# Fitting a minibinder to an open strand edge and a greasy patch

An exposed β-strand edge offers backbone hydrogen bonds, but only to a partner that lines up with it. When that edge lies beside a hydrophobic patch fringed with charges, a binder must also bury nonpolar surface without stranding polar groups. That is the problem posed by this site on a TonB-dependent receptor-like protein from Pontibacter. All structures and binding effects here are computed predictions, not experimental measurements.

Target sequence: MKRLIFSLILAGCSLQAFAQQELIHPKEQQKQGMVPLPQPYIQINGQQIAQPSLALIKADNIESIDVLKDENATGKFGDKAKGGAILIKAKYTAEFSTMQDIYTLYRIPAAQQTLKVVINNKLVKDTNLILANLEQIEKVEVKKQDITAPVRWSLNDEEEFLHIIPKPQTKQ

Starting minibinder, 81 residues: EEEVEVEEDEEQEEEVEEALKLLKRFFTAESLKKNPEAPILWFYEKFFYTFPLISSIRITILKNGKIKYKLRGKKKKKKKQ

Here is the predicted structure of the unmutated complex.
């Protein structure tokens, strides 16, 4: 709302004369080579988490987010952060649950605790890195791989996966 | 009103201005409350590919619900010891 006065000040520094189109390296947008960005090292309050766990984090628990790249990331975290680092600070009152807590709460039978875990349609590589705010979980269920989906997690069409489905986000 | 803190040299100001513009448009308190995963991942991908001179960004959610942005440029003299 007070954007008018500060917009005039920013416009006084007016570096928007040229469209940013040419500065957004077109080759990177052409999906050339399909080289994926290395995965970032992600942590909440100093504890590393799996990237799919972000879907299970309650927004109200977040106080700050730092994104570091290159030497700023690798200097602090080493080679695991060669894809950069995302550091989330959560409120101290936030309660985080591990995968073991989820198994217990949802009464997952021991035979099903060996299944690979999928959060919001993303396969989790290391389930020990799962953290969640339980109130963000709508349900946990076992499903066979959907062979019609654009992503296949297994060559075995009959393989079952433990799905953690986040609650629908806030109404639009 | 949003708080902005910038630490960079003159060559990086153009990238910082553009990065701030995108942050204020897409990384907001509203987008975070809808889905924290999407803006965080968008933010990460954009800054790795689009702004090579920016080395770090901090987003702070203030108690009044406003967002503070802090951007840092790359330091070119890290090899001087």
């Amino acid at each position: 709302m007070k954007r008018l006065i500060f917009s005039l000040i920013l416009a006084g520094c007016s570096l928007q004369a040229f469209a940013q189109q040419e500065l957004i390296h077109p080759k990177e947008q052409q999906k050339q080579g399909m080289v994926p960005l290395p995965q970032p090292y992600i942590q909440i309050n100093g504890q590393q988490i799996a990237q799919p766990s972000l879907a299970l984090i309650k927004a109200d628990n977040i106080e700050s987010i730092d994104v570091l790249k290159d030497e700023n990331a690798t200097g602090k975290f080493g080679d695991k952060a060669k894809g950069g680092a995302i550091l989330i600070k959560a409120k101290y009152t936030a309660e985080f649950s591990t995968m073991q807590d989820i198994y217990t709460l949802y009464r997952i039978p021991a035979a099903q605790q060996t299944l690979k875990v999928v959060i919001n349609n993303k396969l989790v590589k290391d389930t020990n890195l799962i953290l969640a705010n339980l109130e963000q979980i709508e349900k946990v269920e076992v499903k066979k791989q959907d062979i019609t989906a654009p992503v296949r997690w297994s060559l075995n069409d009959e393989e079952e996966f433990l799905h953690i489905i986040p609650k629908p986000q806030t109404k639009q | 009103e949003e708080e902005v803190e910038v630490e960079e040299d003159e060559e990086q100001e153009e990238e910082v201005e553009e990065a701030l513009k995108l942050l204020k448009r897409f990384f907001t308190a509203e987008s975070l409350k809808k889905n924290p995963e999407a803006p965080i991942l968008w933010f990460y991908e954009k800054f790795f590919y689009t702004f090579p001179l920016i080395s770090s960004i901090r987003i702070t959610i203030l108690k009044n619900g406003k967002i503070k942005y802090k951007l840092r440029g790359k330091k070119k003299k890290k090899k001087k010891q």

The binder's first strand pairs with the target strand from Glu63 through to Lys69, while its third helix lies across the target's Leu37, Pro40, Leu54, Ile65, Val67 and Ile86. Every change is made in the binder, and each variant is built on and compared with the working design, the best so far.

## 1. Glu14 and Phe48

Checked in silico, tryptophan in place of Glu14 with valine in place of Phe48 looks like a wash. Position 14 makes no lasting target contact. On the third helix, valine only grazes the target's Leu37, Lys69 and Gly83, which phenylalanine covers, and the binder shifts. Neither change is kept.

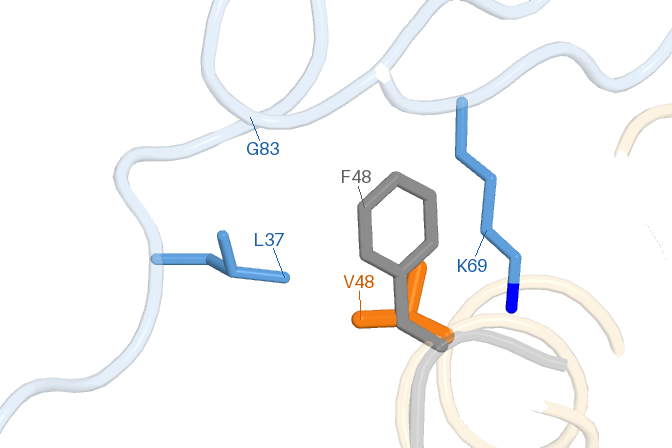
Valine (orange) in place of Phe48 (gray, old binder overlaid on the new pose), with target Leu37, Lys69 and Gly83 in blue. Each close-up shows one of several predicted models, with close polar atoms joined by dashes; the text follows the consensus of the predictions, so the two can differ.

## 2. Leu41 and Ser56

Carrying histidine in place of Leu41 and leucine in place of Ser56, the binder is predicted to bind far more weakly. The original residues touch the target's Gln51 and Leu54 from the helix and Leu68 from the strand. The variant cannot be placed reliably, so blaming polar histidine in a greasy spot is only a guess. Both changes are dropped.

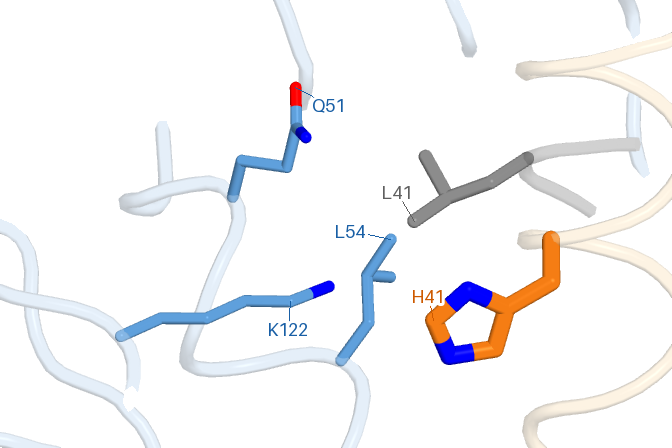
Histidine in place of Leu41, overlaid on the earlier pose, with target Gln51, Leu54 and Lys122.

## 3. Tyr49 and Ile57

The expected effect on affinity of arginine in place of Tyr49 and valine in place of Ile57 is beneficial. In a shifted pose, arginine at the helix's end still rests on target Leu37 and reaches Met34, giving up tyrosine's contact with Glu28 and hydrogen bond to Leu37. Its long, flexible stem may suit these nonpolar neighbors. Valine preserves the strand pairing with target Val67. Both enter the working design.

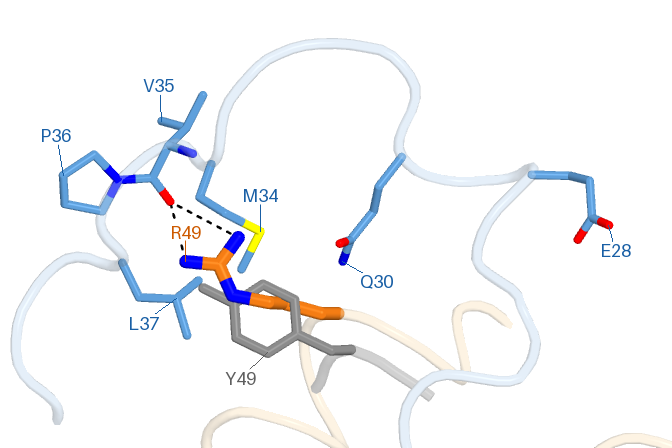
Arginine in place of Tyr49, with target Glu28, Met34 and Leu37.

## 4. Lys34 and Glu37

Binding is modelled for tyrosine in place of Lys34 and asparagine in place of Glu37, which hurt it badly. Tyrosine picks up target Thr170. Neutral asparagine stays against the target's Leu54 and Ala55 but loses glutamate's salt bridge to Lys122, a plausible cost. The binder's Phe47 also lets go of the target. The working design stands.

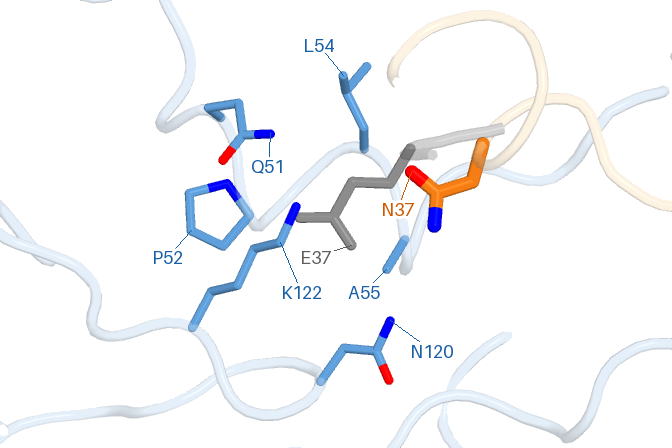
Asparagine in place of Glu37, with target Leu54, Ala55 and Lys122.

## 5. Phe48 and Ile61

With leucine in place of both Phe48 and Ile61, predicted engagement of the target is about unchanged. Leu48 still covers the target's Leu37 and Lys69, and Leu61 still pairs with its Glu63. Lost contacts with target Gly83 and Ile62 seem to cost little. Neither change is adopted.

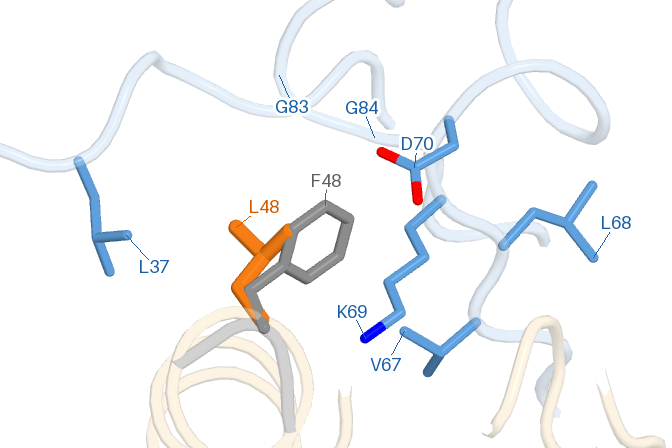
Leucine in place of Phe48, with target Leu37, Lys69 and Gly83.

## 6. Arg25 and Ile61

In silico, leucine in place of Arg25 with arginine in place of Ile61 looks like a downgrade. Position 25 is outside the interface. Arg61 trades packing against target Ile62 for a hydrogen bond to that residue's backbone and a salt bridge to target Asp60. These polar contacts may not repay the cost of shedding water. The pair is discarded.

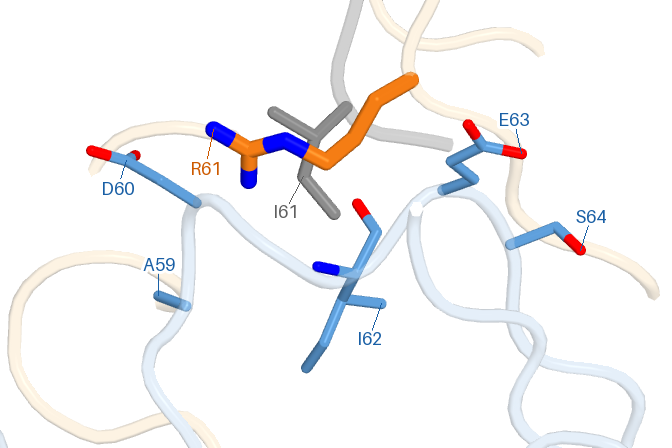
Arginine in place of Ile61, with target Asp60, Ile62 and Glu63.

## 7. Lys33, Glu37 and Tyr44

With arginine in place of Lys33, aspartate in place of Glu37 and histidine in place of Tyr44, the binder forms a weaker predicted interaction. Arginine settles on target Ala59, and aspartate retains the bridge to target Lys122. Histidine loses tyrosine's contact with the target's Ile86 and hydrogen bond to its Pro38, and the binder shifts. Poorer hydrophobic coverage may be responsible. None is kept.

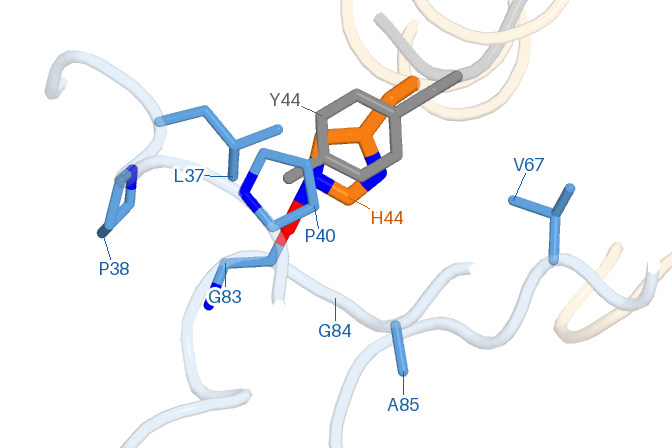
Histidine in place of Tyr44, with target Pro38, Pro40 and Gly83.

## 8. Arg25, Ile59 and Leu71

No real effect on affinity is expected from lysine in place of Arg25, valine in place of Ile59 and isoleucine in place of Leu71. Only position 59 steadily meets the target, through a backbone hydrogen bond to Ile65 that valine also makes. The working design is unchanged.

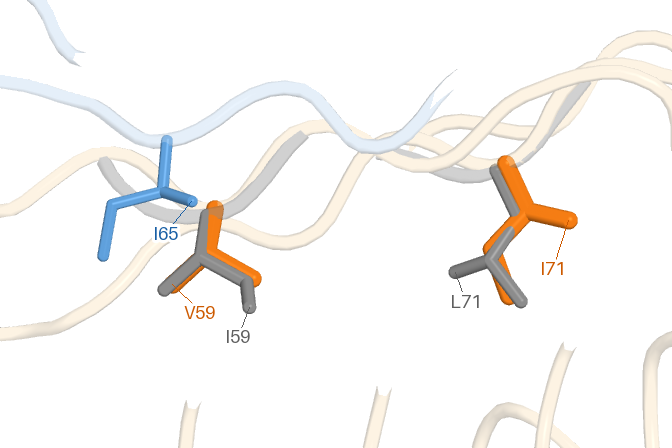
Valine in place of Ile59 and isoleucine in place of Leu71, with target Ile65.

## 9. Tyr44 and Thr50

Threonine in place of Tyr44 and leucine in place of Thr50 together neither help nor hurt computed binding. Position 50 stays off the target. In a shifted pose, Thr44 lacks tyrosine's hydrogen bonds but still touches target Pro40 and Ile86, suggesting that packing matters more here. Neither change carries forward.

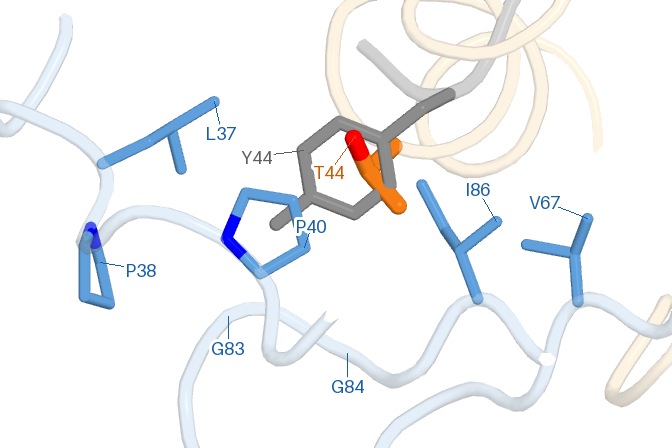
Threonine in place of Tyr44, with target Pro38, Pro40, Gly83 and Ile86.

## 10. Ile40 and Glu45

With valine in place of Ile40 and tyrosine in place of Glu45, modelled engagement wanes. Valine, one carbon shorter, reaches target Ile86 but no longer Ile65. Tyrosine merely brushes target Leu37, where glutamate rests. Either loss could loosen the helix, and both changes are dropped.

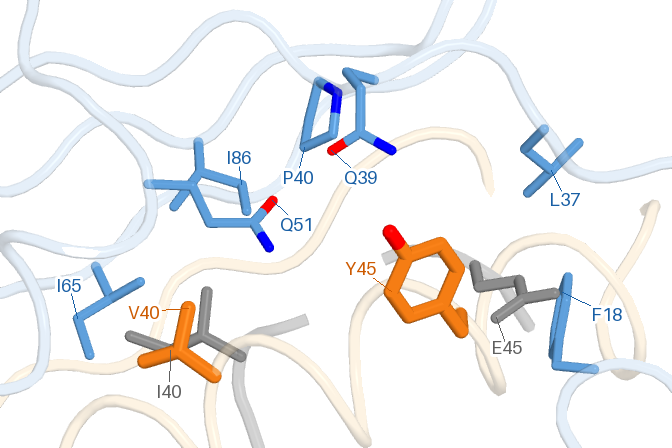
Tyrosine in place of Glu45 and valine in place of Ile40, with target Leu37, Ile65 and Ile86.

## 11. Arg49, Pro52 and Lys74

Checked computationally, glutamine in place of Arg49, glycine in place of Pro52 and leucine in place of Lys74 look like a downgrade. Glutamine loses target Met34, leucine cannot keep the salt bridge to target Asp70, and glycine may slacken the loop between helix and strand. Any could contribute, and none is retained.

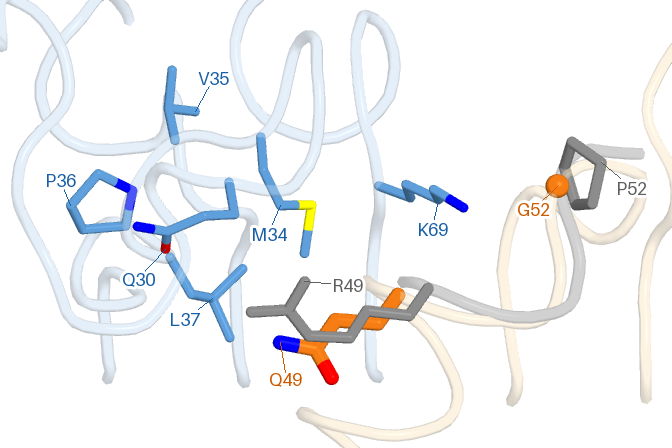
Glutamine in place of Arg49 and glycine in place of Pro52, with target Met34, Leu37 and Lys69.

## 12. Leu41 and Ile54

Carrying methionine in place of Leu41 and leucine in place of Ile54, the binder forms a stronger predicted interaction. Methionine keeps the target's Gln51 and Leu54 and adds Ile86, perhaps because an unbranched chain can thread further into the patch. The binder's own Leu54 preserves a backbone hydrogen bond to target Lys69, and its Lys33 gains a salt bridge to target Asp60. This becomes the working design.

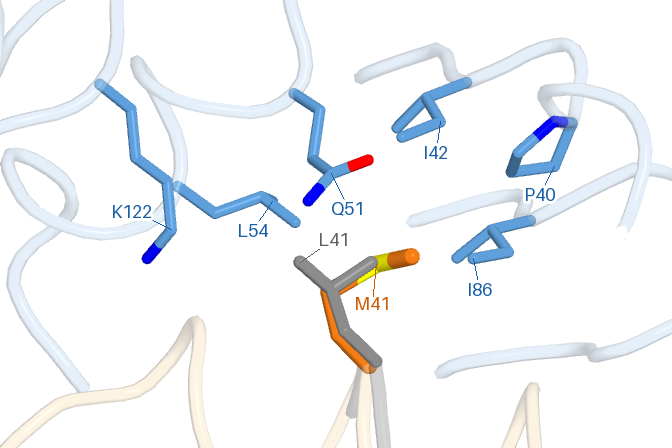
Methionine in place of Leu41, with target Gln51, Leu54 and Ile86.

## 13. Lys34, Met41 and Ile59

The predicted effect on affinity of asparagine in place of Lys34, tryptophan in place of Met41 and tyrosine in place of Ile59 is severely detrimental. Contacts at positions 34 and 59 stay as they were. Tryptophan meets target Pro40 but abandons Leu54 and Ile86, suggesting that its rigid ring fits poorly. All three are rejected.

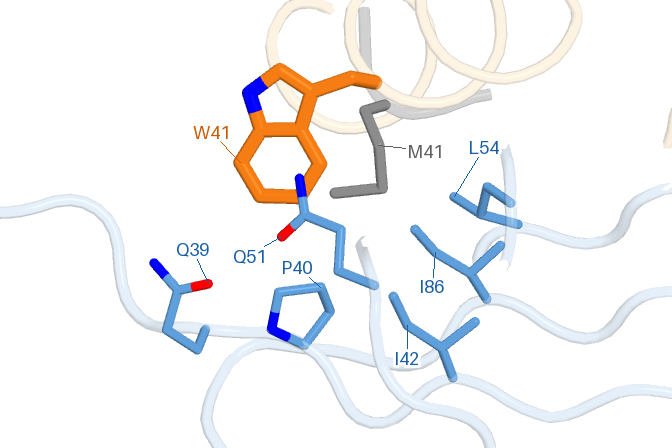
Tryptophan in place of Met41, with target Pro40, Leu54 and Ile86.

## 14. Tyr44, Pro52 and Ser55

Binding is computed for asparagine in place of Tyr44, leucine in place of Pro52 and alanine in place of Ser55, which hurt it greatly. The binder docks differently. Asn44 has no stable contact, Leu52 takes over target Pro40 from tyrosine, and position 55 loses its backbone pairing with target Lys69. The rearrangement obscures the cause, and the variant is set aside.

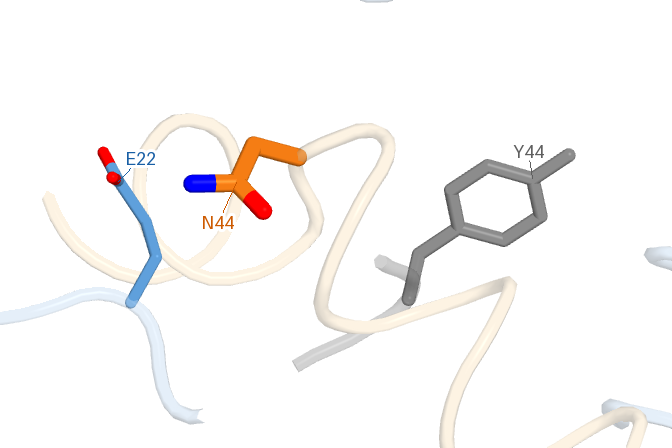
Asparagine in place of Tyr44, old binder overlaid on the new pose, with target Glu22.

## 15. Lys33 and Ser55

With histidine in place of both Lys33 and Ser55, predicted engagement holds about steady. His33 swaps the salt bridge to target Asp60 for a hydrogen bond and leans on neighboring Ala59, a seemingly even trade. His55 maintains the backbone pairing with target Lys69. Neither is kept.

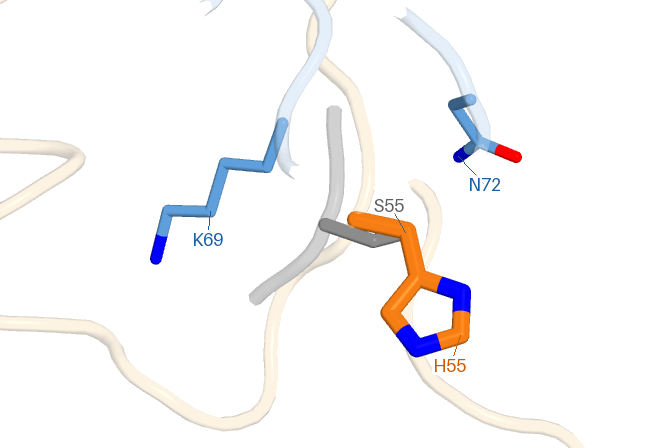
Histidine in place of Ser55, with target Lys69 and Asn72.

## 16. Phe47 and Arg58

In silico, tryptophan in place of Phe47 with alanine in place of Arg58 looks like a major downgrade. Tryptophan reproduces phenylalanine's contacts with target Val67 and Lys69, whereas alanine forfeits the strand's packing and salt bridge with target Asp66. That loss is the likelier cause, though the larger ring may disturb its neighbors. Both are dropped.

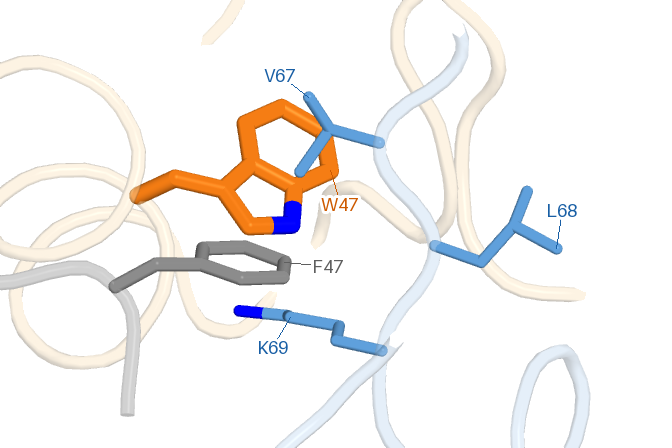
Tryptophan in place of Phe47, with target Val67, Leu68 and Lys69.

## 17. Pro39, Phe48 and Ile59

Carrying threonine in place of Pro39, leucine in place of Phe48 and valine in place of Ile59, the binder is predicted to bind more strongly. Thr39 stays off the target, Leu48 holds target Leu37 and Lys69 but releases Gly83 and Gly84, and Val59 keeps its strand pairing. Elsewhere, binder Leu32 gains target Ile65 and binder Tyr44 gains target Val67, while the bridge to target Asp60 disappears.

The contacts offer no clear explanation. Because the changes at 48 and 59 appear in earlier neutral variants, removing a helical proline may be what helps, but no variant isolates it. All three are kept.

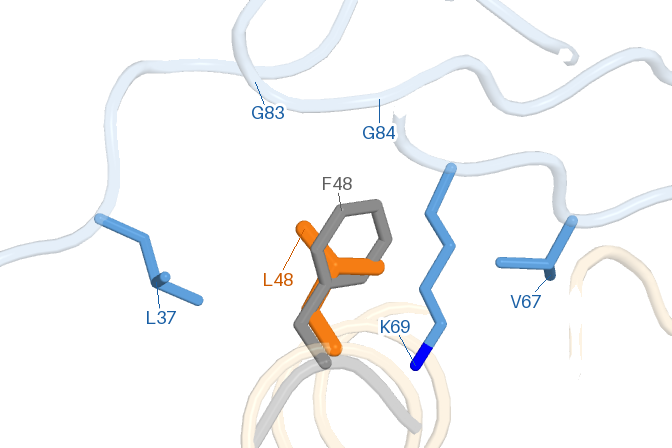
Leucine in place of Phe48, old binder overlaid on the new pose, with target Leu37, Lys69, Gly83 and Gly84.

## 18. Gln12 and Phe51

The expected effect on affinity of methionine in place of Gln12 and valine in place of Phe51 is detrimental. Position 12 stays outside the interface, and the loop's Val51 retains the backbone hydrogen bond to target Lys69, so the direct contacts do not explain it. The binder does shift, moving its Leu32 off target Ile65. Neither change is kept.

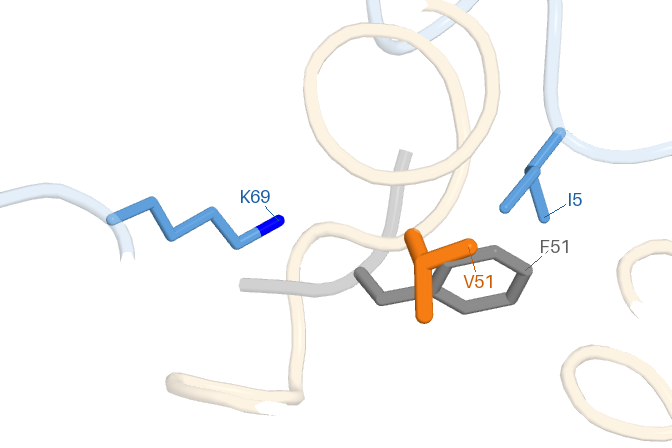
Valine in place of Phe51, old binder overlaid on the new pose, with target Ile5 and Lys69.

## What this target wants

The best design is variant 17, predicted to bind far better than the start, with a confidently modelled interface. Its new residues are Thr39, Met41, Leu48, Arg49, Leu54, Val57 and Val59.

Final sequence: EEEVEVEEDEEQEEEVEEALKLLKRFFTAESLKKNPEATIMWFYEKFLRTFPLLSSVRVTILKNGKIKYKLRGKKKKKKKQ

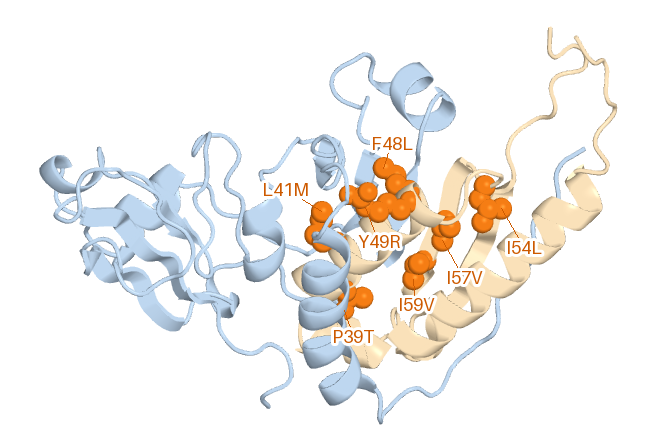
The final complex, with the target pale blue, the binder pale orange and side chains that differ from the start as orange spheres.

The predictions favor a binder strand whose positions 55, 57, 59 and 61 pair with the target's Lys69, Val67, Ile65 and Glu63. These are backbone bonds, and valine suffices at 57 and 59, while isoleucine or leucine suits 61.

On the helix, they favor close nonpolar coverage: isoleucine at 40, flexible methionine at 41, and a residue at 44 that reaches target Pro40 and Ile86, as tyrosine does. Phenylalanine at 47, leucine at 48 and arginine's long stem at 49 extend that coverage to the target's Val67, Leu37 and Met34. Around the edge, the favored designs pair binder Glu37, Arg58 and Lys74 with target Lys122, Asp66 and Asp70, respectively.

Since the changes come in groups, the cautions are inferences. The predictions argue against removing those salt bridges, placing histidine or tryptophan at 41, shortening 40, putting histidine or asparagine at 44, or adding a positive charge at 61.